# Side-chain preferences of an antibody against a sulfur carrier protein

A protein surface that mixes aromatic, aliphatic and charged groups poses a chemical problem: a binder must cover the nonpolar parts without stranding the polar ones away from water. Here that surface is formed by strands and loops of the molybdopterin synthase sulfur carrier subunit from Acidobacteriota, and the binder is an antibody Fv. Every structure and binding effect described comes from calculation, not experiment.

Target sequence: MDRRGDRGSRQRRGAPCGNGTRVHVTVRLFARLREIAGAAELSRQLPDDATAGDAWNALAMEYPGLADYARSVSCAVNETYSRFTTRLHDGDEVAFLPPVSGG

Starting Fv: VH: EVQLVQSGAEVKKPGESLKISCKGSGYDFSVLTIGWVRQMPGKGLEWMGYIMLPFSLTRYSEKFKVQVTISADKSISTAYLQWSSLKASDTAMYYCARSGYTTQPSIYFDVWGQGTLVTVSS VL: DIVMTQTPLSLSVTPGQPASISCRSSQSLVDDEGDNFLHWYLQKPGQSPQLLIYEASNRFSGVPDRFSGSGSGTDFTLKISRVEAEDVGVYYCMQSLDSLITFGQGTKVEIK

Here is the predicted structure of the unmutated complex.
Amino acid sequence: MDRRGDRGSRQRRGAPCGNGTRVHVTVRLFARLREIAGAAELSRQLPDDATAGDAWNALAMEYPGLADYARSVSCAVNETYSRFTTRLHDGDEVAFLPPVSGG
Amino acid sequence: EVQLVQSGAEVKKPGESLKISCKGSGYDFSVLTIGWVRQMPGKGLEWMGYIMLPFSLTRYSEKFKVQVTISADKSISTAYLQWSSLKASDTAMYYCARSGYTTQPSIYFDVWGQGTLVTVSS
Amino acid sequence: DIVMTQTPLSLSVTPGQPASISCRSSQSLVDDEGDNFLHWYLQKPGQSPQLLIYEASNRFSGVPDRFSGSGSGTDFTLKISRVEAEDVGVYYCMQSLDSLITFGQGTKVEIK
Repeated sequence: MDRRGDRGSRQRRGAPCGNGTRVHVTVRLFARLREIAGAAELSRQLPDDATAGDAWNALAMEYPGLADYARSVSCAVNETYSRFTTRLHDGDEVAFLPPVSGG
Repeated sequence: EVQLVQSGAEVKKPGESLKISCKGSGYDFSVLTIGWVRQMPGKGLEWMGYIMLPFSLTRYSEKFKVQVTISADKSISTAYLQWSSLKASDTAMYYCARSGYTTQPSIYFDVWGQGTLVTVSS
Repeated sequence: DIVMTQTPLSLSVTPGQPASISCRSSQSLVDDEGDNFLHWYLQKPGQSPQLLIYEASNRFSGVPDRFSGSGSGTDFTLKISRVEAEDVGVYYCMQSLDSLITFGQGTKVEIK
């Protein structure tokens, strides 16, 4: 019994340090944002502590034209208007909506 | 310019159905919210419900939840308020209004339609 | 439902004098980020309502600076520093916390 290979502590796969868990989210883009990205729907993998704002920032790095909207875009998480500080979970849908102008 | 234009005044009898419209122009109708507000003669404003156009998702005041249906047709930028069976107490002015929004989940109505007067009498 | 109570329900004001309208909610309208979900509208005689103040204190575009909003939580005030003839009508507060909406009863403002 003594050689319990259940000193198993040595058998642990590497410690989860910063990159262990990811969330998969669906991003929906509307109106001008959809046009800029060339897609109405995108799939993304994000850190497990990511917010709606982190998802936006990642997209704005990929599609620089989105950055022009950063101060005026709004979001909804799972079809509920939400703040950019809203934490995302695996399977969530985050929508970004541009500001509306009269002309 | 941004406008919401409502259908014209209606005179109806109790028990009749009715569908009134609100057409948005001058902005992207599909990305905002349209609310409906009732004002009975000489009375204040009452929120009835709204539709979030991006998701075609409706939310109703409990008072009106079983009395009316809110819908929209995005292809013609039009929202609707509908009764299956009108009552004399439905006599009122009905406004549609669009929600402006900010980077926070706040609903406030920044553009209003001209109103639709509905008169229900025997 | 959140109940919104306005006082006074009617107000007669001499032109050029200030006016103050109170709106009280049955629950706090401030969220955990500190924003107040309370808005003010004016309905002039024979017209649709128009937005004056959003989120307690922000004047909407085109609204004269004689209108100001203040308050937080459950108690809110709309002030008109000098009432003009064009300011007559019914003033409503509206709450939108949790995507639900309730109007106050309205305050009728008229010139005496």

Numbering is sequential along each chain. Antibody residues carry the prefix VH or VL, and unprefixed residues belong to the target. Each candidate is compared with the parent sequence, the best design up to that point.

## 1. VH L57K

With VH L57K, the binder is predicted to grip the target better. In CDR-H2, VH Leu57 only grazes Glu79, whereas lysine rests against it. A positive side chain plausibly suits this acidic neighbor, although no salt bridge appears. The swap is carried forward.

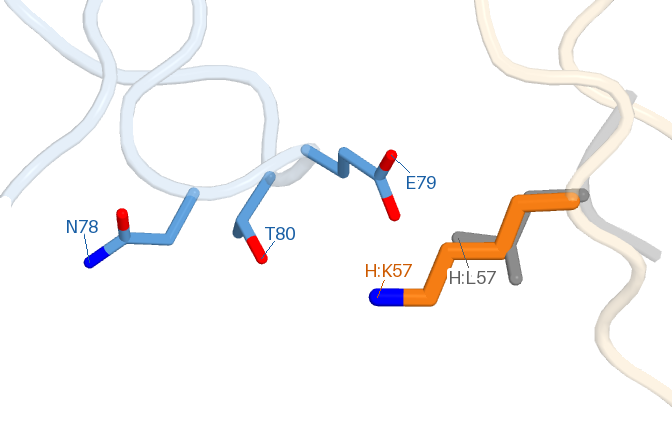
VH L57K, with the old side chain gray, the new one orange, and target Asn78, Glu79 and Thr80 blue. Each close-up shows one of several predicted models, with close polar atoms joined by dashes; the discussion ignores those that don't recur across predictions.

## 2. VH P54V

Predicted affinity for VH P54V is compromised. Valine meets Phe30 and Leu97 just as proline does, while the framework residue VH Val2 loses Gly102. Proline may help by restraining the CDR-H2 backbone, and it stays.

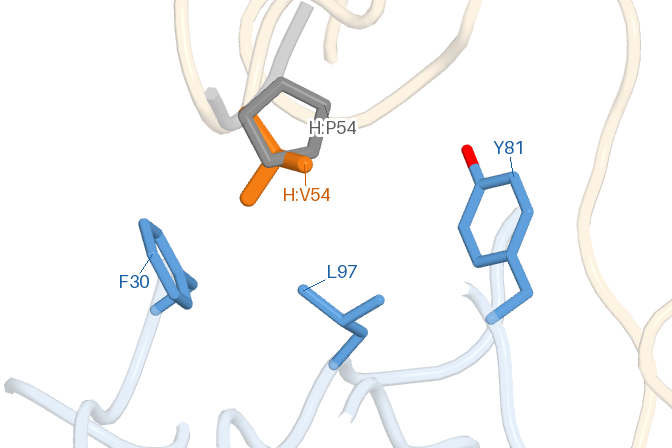
VH P54V beside target Phe30, Tyr81 and Leu97.

## 3. VH G100E and Y101P

The computed consequence of VH G100E with Y101P is strengthened binding. In CDR-H3, VH Gly100 has no steady partner, but glutamate lies against Val100 and hydrogen-bonds to its backbone. VH Tyr101 touches Ser74 and Tyr81; proline there contacts Tyr81 and Leu97 and makes a backbone hydrogen bond to Ser74.

These gains apparently outweigh a lost hydrogen bond between VH Thr33 and Tyr81, though this comparison cannot divide the credit. Both swaps enter the parent sequence.

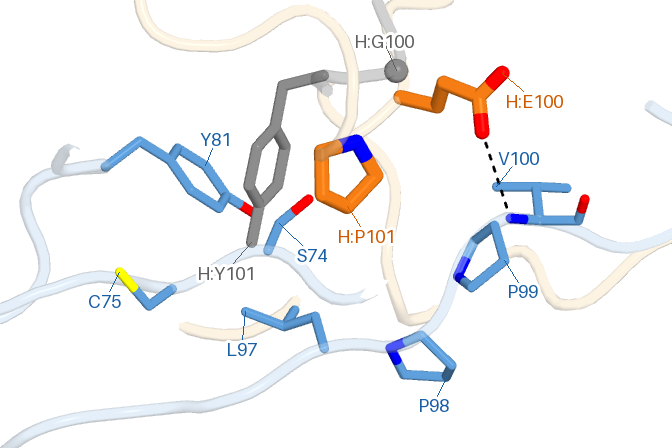
VH G100E and Y101P with target Ser74, Tyr81, Leu97 and Val100.

## 4. VL D31Y

With VL D31Y, the modelled grip is about the same. VL Asp31 in CDR-L1 forms a salt bridge with Arg83, which tyrosine merely leans against. Neighboring VL Asp32 takes up a salt bridge to that arginine, so this acidic loop probably compensates. The swap is not kept.

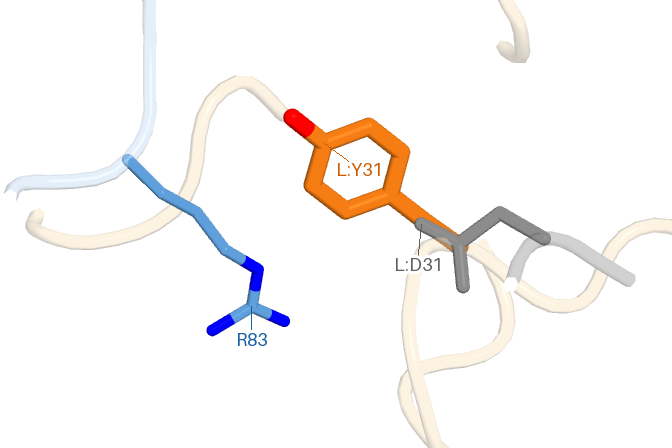
VL D31Y next to target Arg83.

## 5. VH M52F and F55N

Expected affinity for VH M52F with F55N is severely compromised. VH Phe55 spans Phe30, Ala76, Glu79, Tyr81 and Ala95, and asparagine trades that coverage for a hydrogen bond to the Asn78 backbone. VH Met52 touches Tyr81, while phenylalanine also reaches Ala76 and Glu79.

The pose shifts, and VH Pro101 loses its bond to Ser74. Reduced nonpolar coverage is a plausible cause, but neither swap is isolated. Both are dropped.

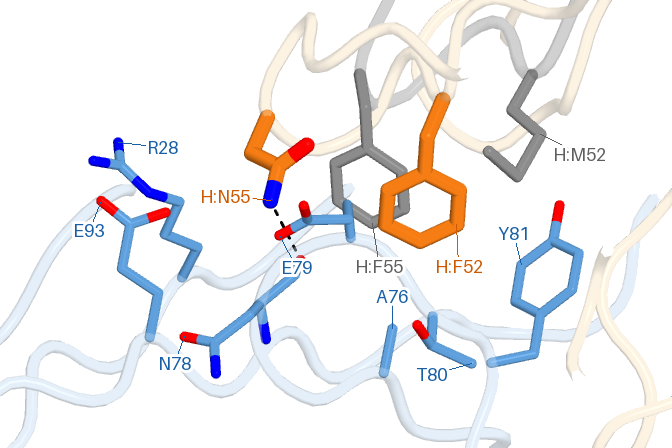
VH M52F and F55N among target Ala76, Asn78, Glu79 and Tyr81.

## 6. VH P101G

The predicted consequence of VH P101G is weakened binding. Glycine only brushes Ser74, giving up proline's backbone hydrogen bond there and its contacts with Tyr81 and Leu97. Removing the ring likely costs both nonpolar surface and loop rigidity. The parent sequence stands.

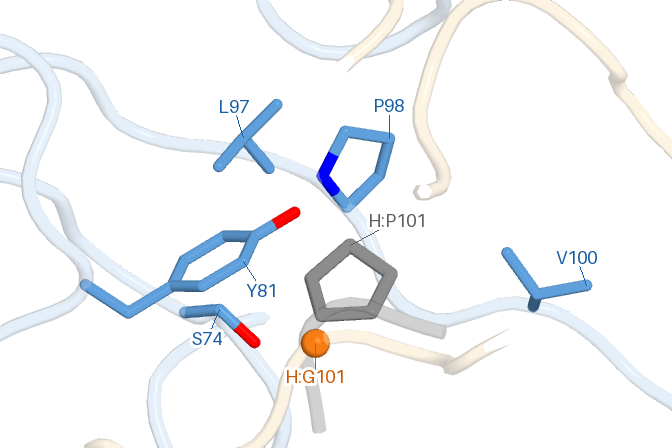
VH P101G near target Ser74, Tyr81 and Leu97.

## 7. VH Y27R

With VH Y27R, the binder is expected to hold the target more tightly. In CDR-H1, VH Tyr27 lies against Val100, whereas arginine makes only glancing contact with Glu35. VH Asp28 now meets Val100 and VH Thr103 reaches Ser72, while other CDR-H3 contacts come and go. The benefit may reflect this rearrangement or longer-range charge attraction; the arginine's own contact explains little. The swap is retained.

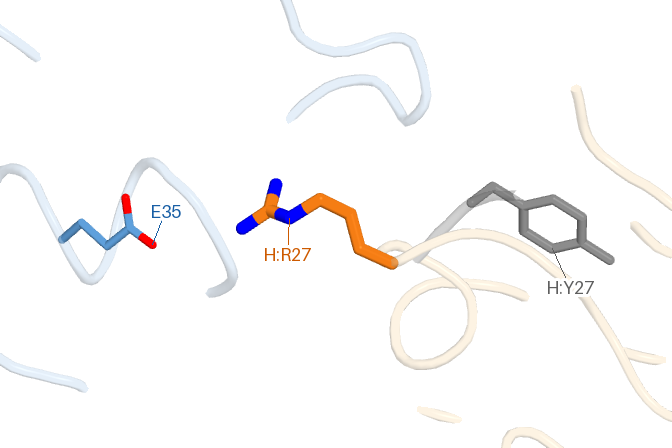
VH Y27R and target Glu35, with the old binder overlaid on the new pose.

## 8. VH P54Y

Computed affinity for VH P54Y is heavily compromised. Tyrosine keeps proline's partners, Phe30 and Leu97, but VH Val31 loses Leu97. So small a change in contacts hardly explains the penalty, which may arise from bulk or altered loop geometry. Proline remains.

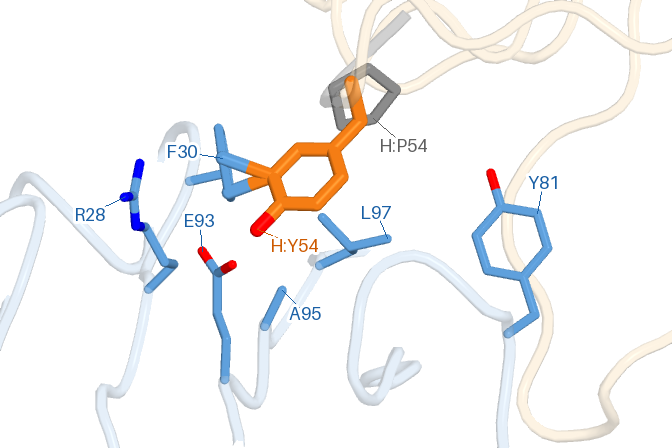
VH P54Y with target Phe30, Tyr81, Ala95 and Leu97.

## 9. VH K57Y and P105M

The modelled consequence of VH K57Y with P105M is greatly weakened binding. VH Lys57 by now only skims Asn78, Glu79 and Thr80, and tyrosine finds no steady partner. Methionine touches Tyr81, Ser82 and Arg83, as VH Pro105 does. Lost charge near Glu79 or a looser CDR-H3 could be responsible, but the contacts do not settle it. Neither swap is kept.

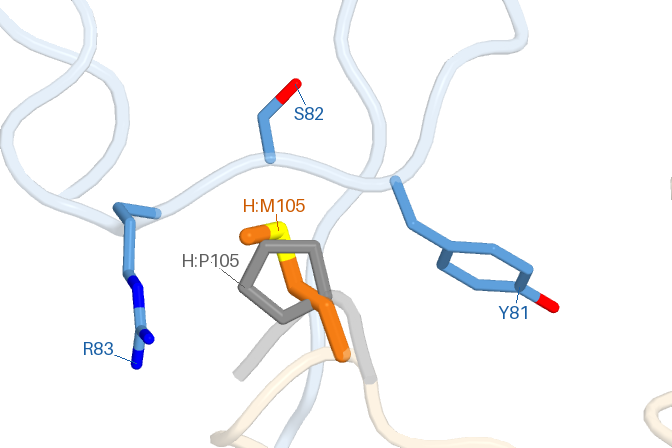
VH P105M alongside target Tyr81, Ser82 and Arg83.

## 10. VH P54V

With VH P54V in the current parent sequence, the predicted grip is again worse. Contacts with Phe30 and Leu97 persist, and VH Thr33 even gains a hydrogen bond to Tyr81. The same outcome in a different background suggests that proline's shape matters beyond its hydrophobicity. Valine is set aside.

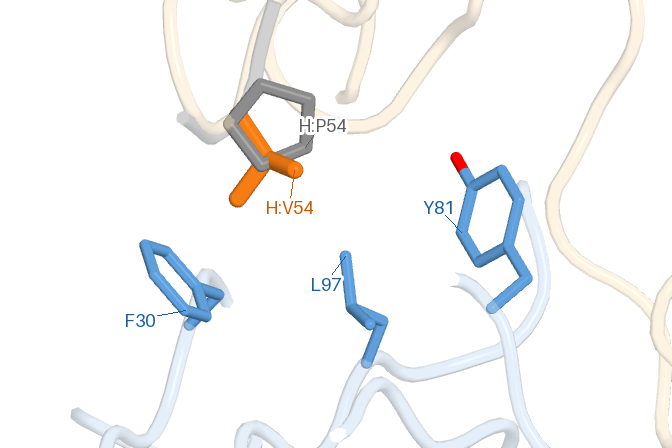
VH P54V facing target Phe30, Tyr81 and Leu97.

## 11. VH I107L

Expected affinity for VH I107L is essentially unaltered. Neither isomer steadily touches the target from this CDR-H3 position, which fits a neutral result, although VH Pro101 regains Tyr81. The parent sequence keeps isoleucine.

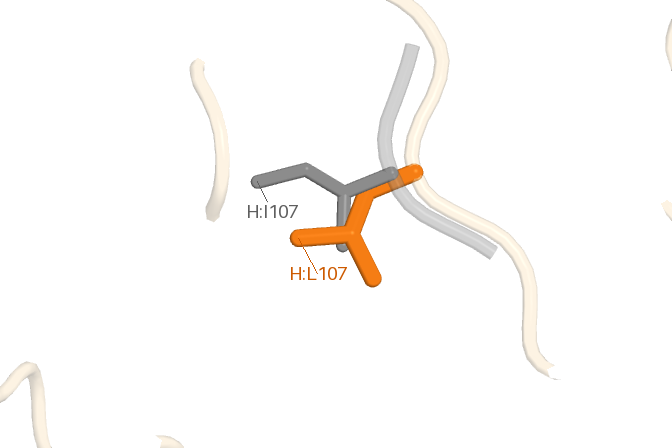
VH I107L, with no target residue close enough to draw.

## 12. VH P101Y

The computed consequence of VH P101Y is weakened binding. Tyrosine keeps proline's contact with Leu97 and adds Tyr81, yet adjacent VH Thr102 loses its backbone hydrogen bond to Ser74. Because VH Glu100 is still present, this reversion shows that proline contributes in its own right, perhaps by positioning the backbone. It stays in place.

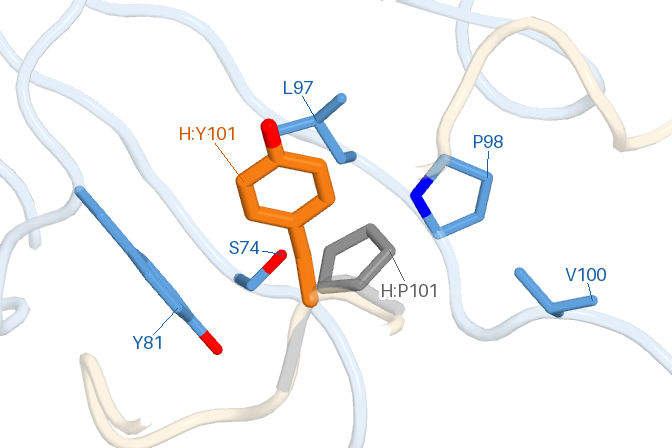
VH P101Y near target Ser74, Tyr81 and Leu97.

## 13. VH V31L

With VH V31L, the binder is predicted to grip better. VH Val31 in CDR-H1 touches Leu97, whereas the longer leucine reaches Phe30, Ala31, Pro98 and Val100. VH Pro101 also picks up Tyr81 and Val100. Fuller coverage of this nonpolar patch is the likely benefit, and the swap joins the parent sequence.

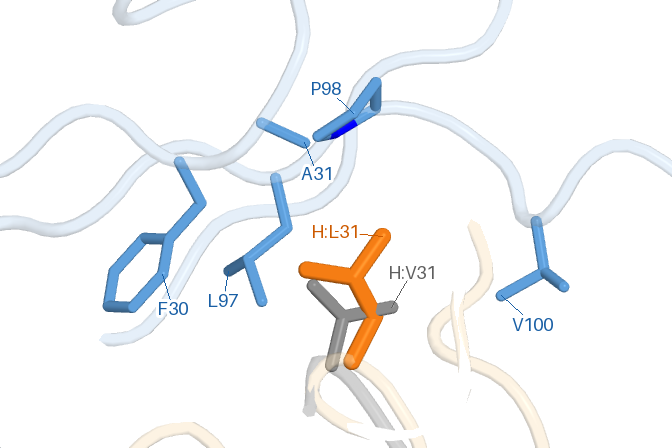
VH V31L amid target Phe30, Ala31, Leu97, Pro98 and Val100.

## 14. VH P54W

Modelled affinity for VH P54W is severely compromised. Tryptophan adds Tyr81 to proline's contacts with Phe30 and Leu97. However, VH Leu31 loses Phe30, and VH Phe55 loses Ala76 and Tyr81. The large ring seems to gain surface at its neighbors' expense, and it is not adopted.

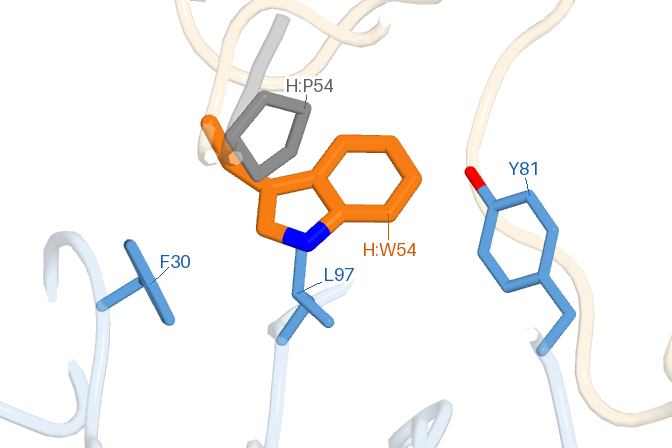
VH P54W beside target Phe30, Tyr81 and Leu97.

## 15. VH F55I

The predicted consequence of VH F55I is much weaker binding. Isoleucine retains only Glu79, relinquishing Phe30, Ala76, Tyr81 and Ala95. Hydrophobicity alone thus appears insufficient: a shorter, branched side chain probably cannot cover the strands as a flat ring does. This also fits candidate 5, and phenylalanine is kept.

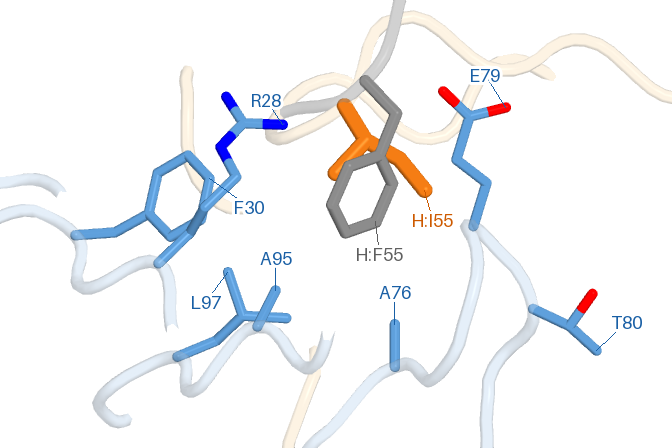
VH F55I with target Phe30, Ala76, Glu79 and Ala95.

## 16. VH P54Y

With VH P54Y in this parent sequence, the computed grip is again far worse. Tyrosine keeps Phe30 and Leu97 and hydrogen-bonds to Tyr81, while VH Lys57 gains a salt bridge to Glu79. Yet VH Phe55 and VH Pro101 both lose Tyr81. The new polar contacts apparently cannot repay disturbed packing or the loss of proline's restraint. The swap is discarded.

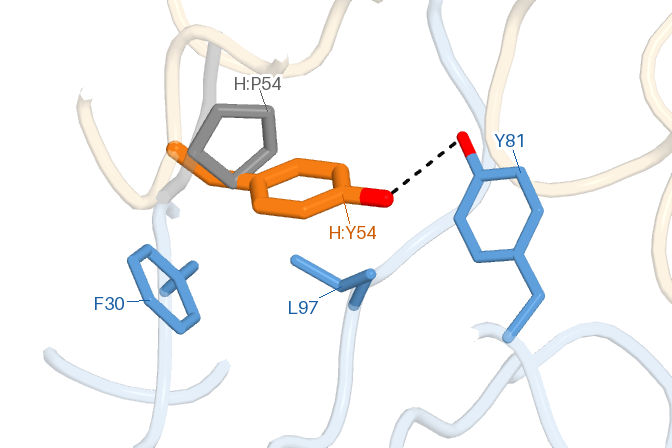
VH P54Y next to target Phe30, Tyr81 and Leu97.

## The resulting design and what the target favors

The best design is candidate 13, which carries VH Y27R, V31L, L57K, G100E and Y101P with an unchanged VL. It is predicted to bind far better than the starting Fv, and its interface is modelled with confidence.

Final Fv: VH: EVQLVQSGAEVKKPGESLKISCKGSGRDFSLLTIGWVRQMPGKGLEWMGYIMLPFSKTRYSEKFKVQVTISADKSISTAYLQWSSLKASDTAMYYCARSEPTTQPSIYFDVWGQGTLVTVSS VL: DIVMTQTPLSLSVTPGQPASISCRSSQSLVDDEGDNFLHWYLQKPGQSPQLLIYEASNRFSGVPDRFSGSGSGTDFTLKISRVEAEDVGVYYCMQSLDSLITFGQGTKVEIK

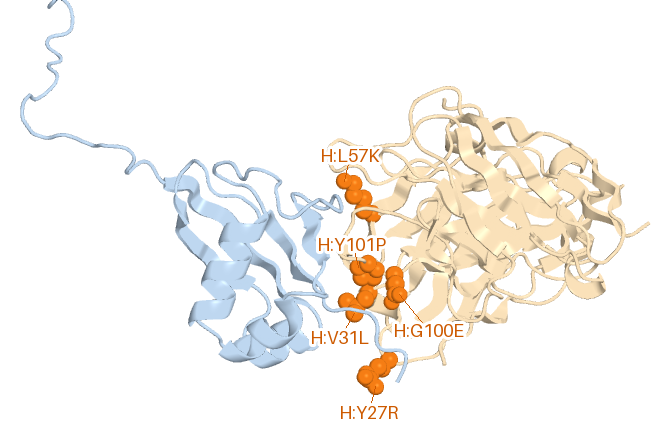
The whole final complex, with the target pale blue, the binder pale orange, and side chains that differ from the start as orange spheres.

The predictions favor a closely fitted nonpolar core over Phe30, Tyr81, Leu97 and Val100. That means an aromatic ring at VH 55 to span the strands, leucine's reach at VH 31, and compact, rigid prolines at VH 54 and VH 101, with the CDR-H3 backbone hydrogen-bonded to Ser74.

Around this core, they favor lysine at VH 57 near Glu79 and arginine at VH 27, although the arginine's role may be indirect. An acidic CDR-L1 complements Arg83 and tolerates tyrosine in place of VL Asp31. VH Glu100 and VH Pro105 are reasonable to keep, but neither is tested alone.

The predictions disfavor valine or bulky aromatics at VH 54, loss of the ring at VH 55, glycine or tyrosine at VH 101, and the pairing of VH K57Y with P105M. At this site, extra contacts from a larger side chain are not expected to help when they cost its neighbors their fit.